FabZ, here from an unclassified member of the Spirochaetota, is the 3-hydroxyacyl-[acyl-carrier-protein] dehydratase of bacterial fatty acid synthesis. The site addressed by a 114-residue nanobody spanned parts of its helices, strands and loops. All structures and outcomes below were computed, and none was tested by experiment.

Target sequence: MSIEEVKKYLPHRHPFLFIDRVTEIREDGLTAIKNVTGNEDYFMGHFPGYPVMPGVLQLEAMAQAGALFVIKKYDLGSKPVYFMAINKVKFRNQVVPGDTLRIEVNLERFGGKVARVHGKGFVGEKLTIEAEMIAMIER

Starting nanobody: DVQLQESGGGLVQAGGSLRLSCAASGSISRFNIMGWWRQAPGKEREFVARIAPKGFILLADSVKGRFTISIDSAENTLALQMNRLKPEDTAVYYCFAFNRRLYWGQGTQVTVSS

Numbering is sequential along each chain, without an antibody scheme. At the start, the nanobody's CDR1 lay against target Phe16, CDR2 ran alongside target Val81 to Ile86, and CDR3 covered a largely hydrophobic patch including target Phe16, Pro54, Val56 and Leu57.

## Design 1: CDR1

The nanobody edits Asn32Tyr and Ile33Leu replaced two residues that touched target Phe16. Modelling the pair suggested better binding, and both were carried forward. Each kept Phe16, while Tyr32 added target Pro15 and Leu33 added target Glu60. Aromatic rings sit well against proline, which may have helped, but neither edit was tested alone.

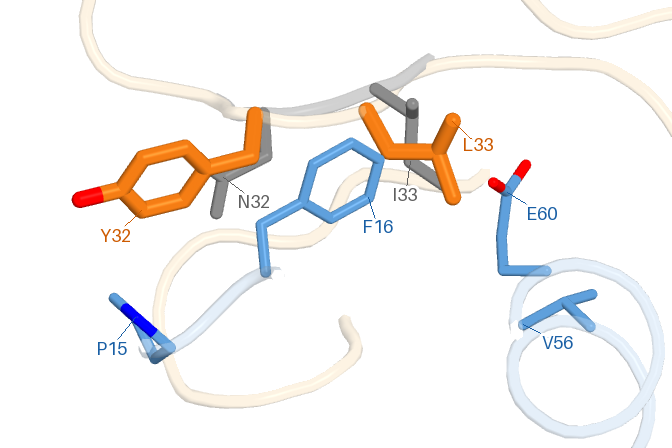
Asn32Tyr and Ile33Leu near target Pro15, Phe16 and Glu60, with old side chains gray, new ones orange and target residues blue. Here and below, any dashes link polar atoms that lie close in one sampled model; the text counts only contacts that most of the models share.

## Design 2: position 102

Leu102Asn changed a CDR3 residue resting on target Pro54 and Val56. Compared with the best design so far, this was predicted to be a far weaker binder, and it was dropped. No reliable bound arrangement emerged. An amide probably lost its hydrogen bonds to water without finding replacements on these nonpolar side chains.

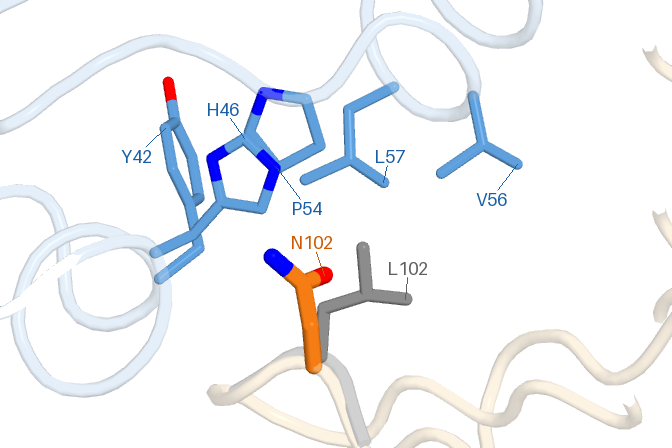
Leu102Asn beside target Pro54, Val56 and Leu57.

## Design 3: position 96

Phe96Gly replaced a CDR3 ring that touched target Val56. The edit weakened predicted binding and was not kept. The nanobody's placement became uncertain. Lacking a side chain, glycine may have uncovered Val56 or loosened the base of the loop.

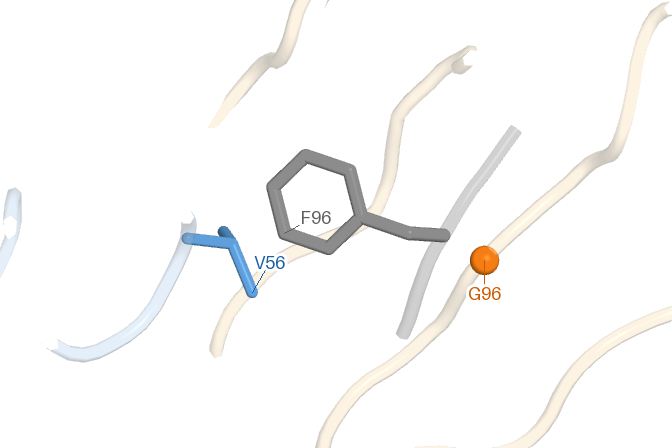
Phe96Gly beside target Val56.

## Design 4: CDR1 and CDR3

Tyr32Trp, Phe96Tyr, Phe98Ile and Arg101Tyr came together. On the target, Tyr32 had touched Pro15 and Phe16; Phe96 had met Val56; Phe98 had contacted Phe16, Phe18, Tyr42 and Leu57; and Arg101 had leaned on Met44, hydrogen bonding to its backbone. The variant was expected to bind far worse and was discarded. Its contacts could not be assigned reliably. Losing the well-connected ring at 98 was one possible cause among four.

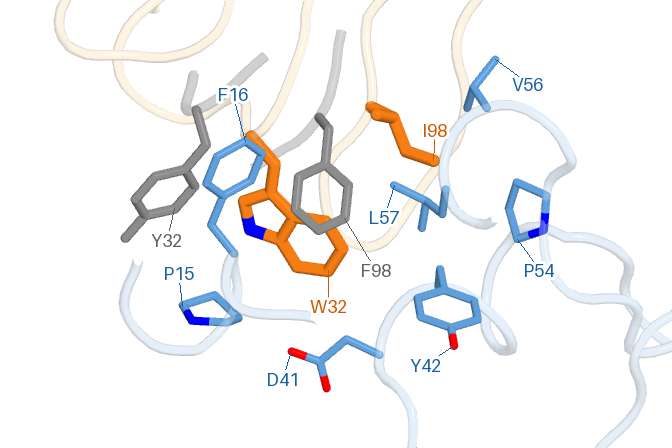
Phe98Ile and Tyr32Trp near target Pro15, Phe16, Tyr42 and Leu57.

## Design 5: rings and a charge

Tyr32Phe, Phe96Tyr and Phe98His changed the same three rings, around target Phe16 and Val56, while Arg50Lys changed the CDR2 residue that formed a salt bridge with target Glu60. Modelling suggested much poorer binding, so none was kept. The complex had no dependable geometry. Lysine may have reached Glu60 less well, or histidine may have been too polar for its neighbours.

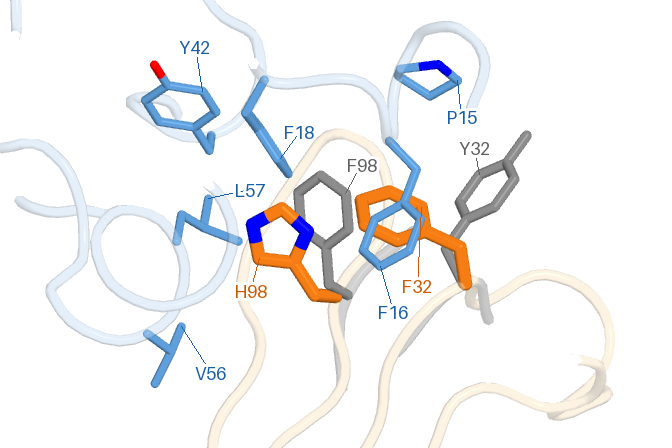
Phe98His and Tyr32Phe, laid onto the earlier design's pose, near target Pro15, Phe16, Phe18 and Tyr42.

## Design 6: all three loops

Tyr32Leu, Leu33Met, Phe56Leu and Asn99Gly were combined. The CDR1 pair had covered target Pro15, Phe16 and Glu60, Phe56 in CDR2 had met target His12 and Val81, and Asn99 in CDR3 had only grazed Pro15. This was a far weaker predicted binder than the best design so far and was set aside. It could not be placed with confidence. Removing two rings and adding a flexible glycine may both have contributed.

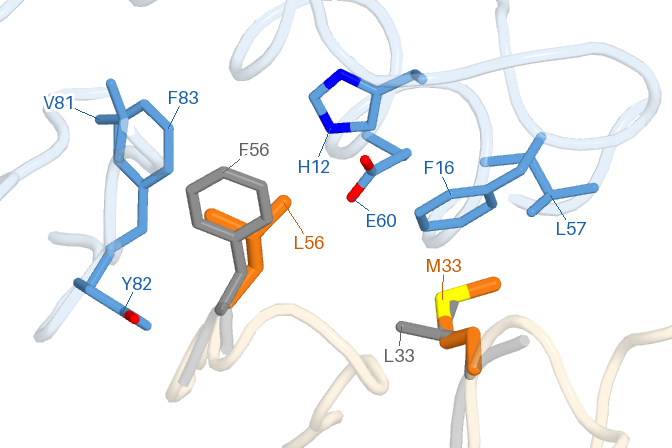
Phe56Leu and Leu33Met near target His12, Phe16, Glu60 and Val81.

## Design 7: the CDR3 phenylalanines

Phe96Met replaced the ring on target Val56, and Phe98Val the ring among target Phe16, Phe18, Tyr42 and Leu57. Together they greatly weakened modelled binding and were rejected. No trustworthy complex resulted. Valine was plausibly too small to span those neighbours, although its effect was not separated from that of methionine.

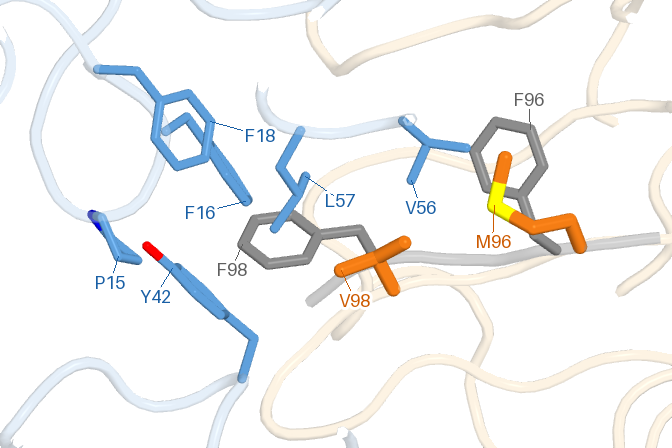
Phe96Met and Phe98Val near target Phe16, Phe18, Val56 and Leu57.

## Design 8: position 32

Tyr32Phe, now alone, removed the hydroxyl from the ring lying on target Pro15 and Phe16. The variant was predicted to bind about equally well, and tyrosine stayed. Phenylalanine made the same contacts, suggesting that the hydroxyl added little.

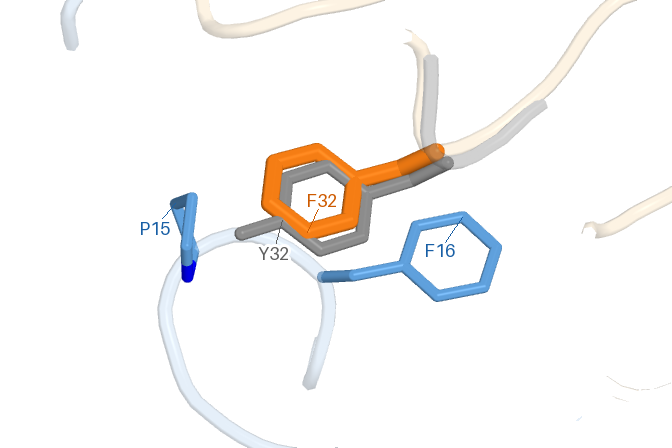
Tyr32Phe beside target Pro15 and Phe16.

## Design 9: position 102 again

Leu102Val shortened the side chain on target Pro54 and Val56. The calculation pointed to better binding, and this became the best design so far. Val102 kept both partners and added target Leu57, while nanobody Phe56 gained target Pro80 and Tyr82. Unlike asparagine, valine remained nonpolar, and its compact shape may have let the nanobody settle differently.

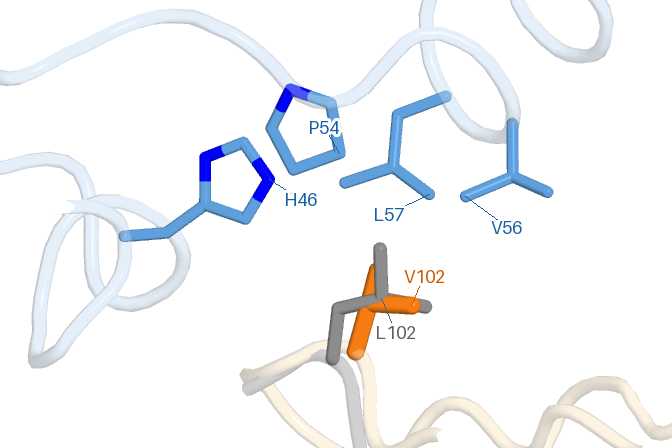
Leu102Val beside target Pro54, Val56 and Leu57.

## Design 10: positions 59 and 100

Leu59Ile changed a CDR2 residue whose backbone hydrogen bonded to that of target Ile86. Arg100Ile changed a CDR3 residue that touched target Pro15, formed a salt bridge with target Asp41 and shared a backbone hydrogen bond with target Tyr42. The result was a much weaker computed binder, and it was dropped. Its position on the target was unresolved. Loss of the salt bridge was a likely cause, though isoleucine at 59 could also have disturbed backbone pairing.

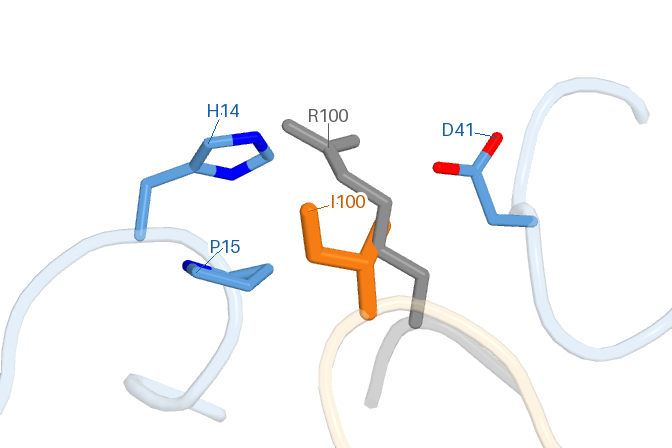
Arg100Ile near target His14, Pro15 and Asp41.

## Design 11: position 58

Leu58Phe enlarged a CDR2 side chain lying against target Phe83, Ala85 and Ile86. The edit weakened predicted binding, so leucine stayed. The ring kept Ile86 and reached target Ala63 but left Phe83 and Ala85, and nanobody Phe47 lost its contact with Ile86. A rigid ring probably fitted this space poorly.

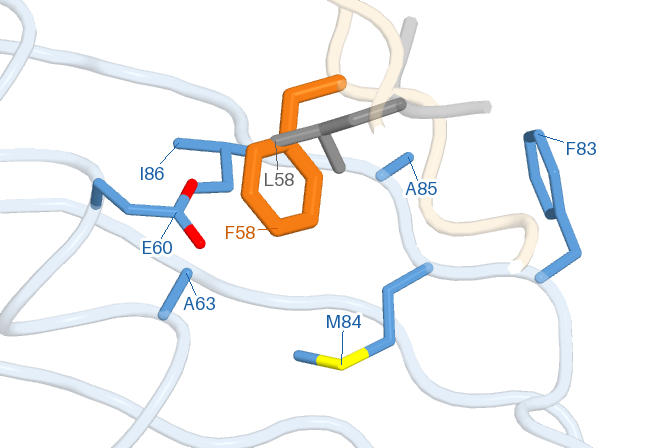
Leu58Phe among target Ala63, Phe83, Ala85 and Ile86.

## Design 12: CDR1 and CDR2

Leu33Ile, Pro53Arg, Lys54Gly and Leu58Met came together. Leu33 had touched target Phe16 and Glu60, and Leu58 target Phe83, Ala85 and Ile86; positions 53 and 54 had no lasting partners. The variant was expected to bind better, and all four edits were carried forward. The restored Ile33 kept leucine's contacts, and 53 and 54 remained unengaged. Met58 exchanged Ala85 for target Leu59. Its flexibility may have improved the fit, but effects of the other edits, such as a change in loop shape, could not be excluded.

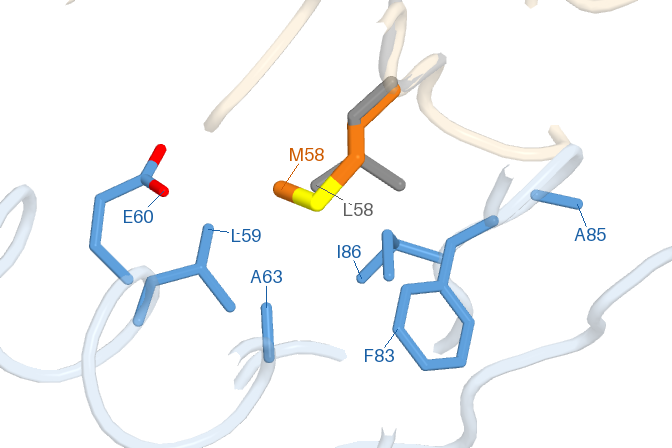
Leu58Met among target Leu59, Phe83, Ala85 and Ile86.

## Design 13: positions 57 and 98

Ile57Leu changed a CDR2 residue that only brushed target Phe83, and Phe98Trp enlarged the ring on target Phe16, Phe18 and Leu57. Modelling suggested far poorer binding, and neither was kept. Nanobody Leu57 still only brushed Phe83, while Trp98 retained its partners and added target Pro15. The contacts did not explain the loss.

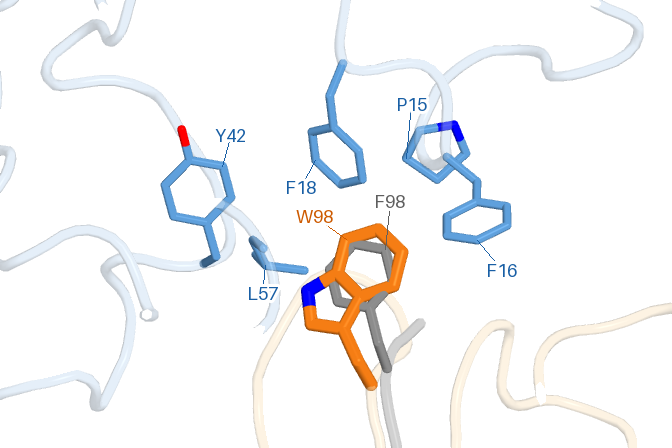
Phe98Trp among target Pro15, Phe16, Phe18 and Leu57.

## Design 14: position 100

Arg100Glu reversed the charge of the residue that lay on target Pro15 and paired with target Asp41. Against the best design so far, it was a far weaker predicted binder and was rejected. No convincing bound structure was found. Glutamate presumably turned attraction to Asp41 into repulsion.

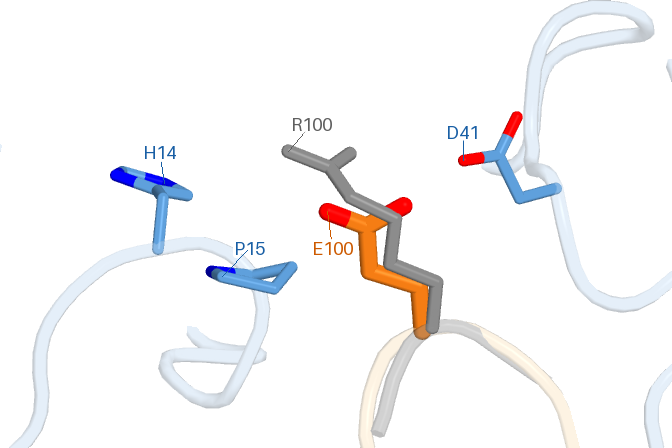
Arg100Glu near target His14, Pro15 and Asp41.

## Design 15: position 58 again

Met58Tyr replaced the side chain touching target Leu59, Phe83 and Ile86. It sharply weakened modelled binding, so methionine stayed. The new contacts were too uncertain to describe. As with phenylalanine, the ring was probably too bulky or stiff.

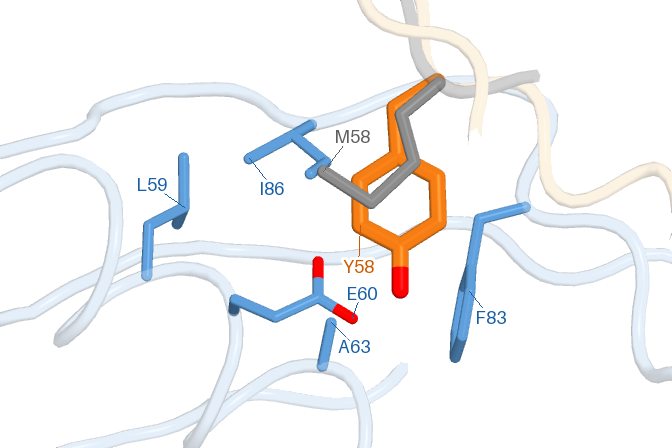
Met58Tyr among target Leu59, Phe83 and Ile86.

## What the predictions favored

The best overall was design 12: DVQLQESGGGLVQAGGSLRLSCAASGSISRFYIMGWWRQAPGKEREFVARIARGGFIMLADSVKGRFTISIDSAENTLALQMNRLKPEDTAVYYCFAFNRRVYWGQGTQVTVSS

It differed from the start by Asn32Tyr, Pro53Arg, Lys54Gly, Leu58Met and Leu102Val. It was predicted to bind far better than the starting nanobody, with moderate confidence in the modelled interface.

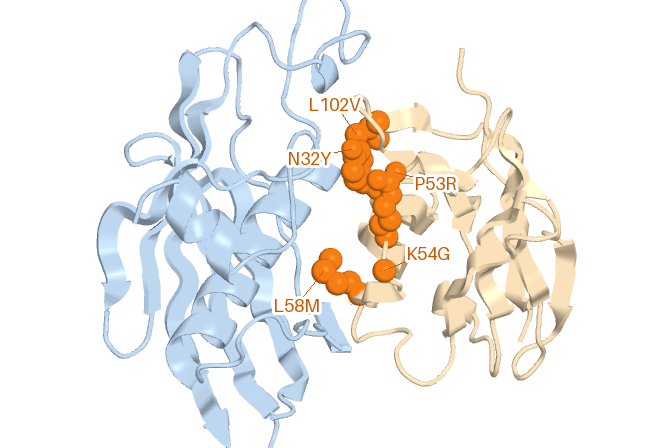
The final complex, with the target pale blue, the nanobody pale orange and side chains that differ from the start as orange spheres.

The predictions favored a broad hydrophobic face. This meant tyrosine or phenylalanine at 32 against target Pro15 and Phe16, isoleucine or leucine at 33, and a compact nonpolar residue at 102 against target Pro54 and Leu57. Nanobody Phe96, Trp37 and Trp104 surrounded target Val56, and Phe98 met target Phe16, Phe18 and Leu57. In CDR2, a flexible nonpolar chain suited position 58, next to the backbone hydrogen bonds from nanobody Leu59 and Asp61 to target Ile86. Two salt bridges completed the interface, from Arg50 to target Glu60 and from Arg100 to target Asp41.

The predictions disfavored aromatic rings at 58, glycine at 96, a negative charge at 100 and a polar amide at 102. Every design that replaced Phe98 also fared far worse, although that position was never edited alone.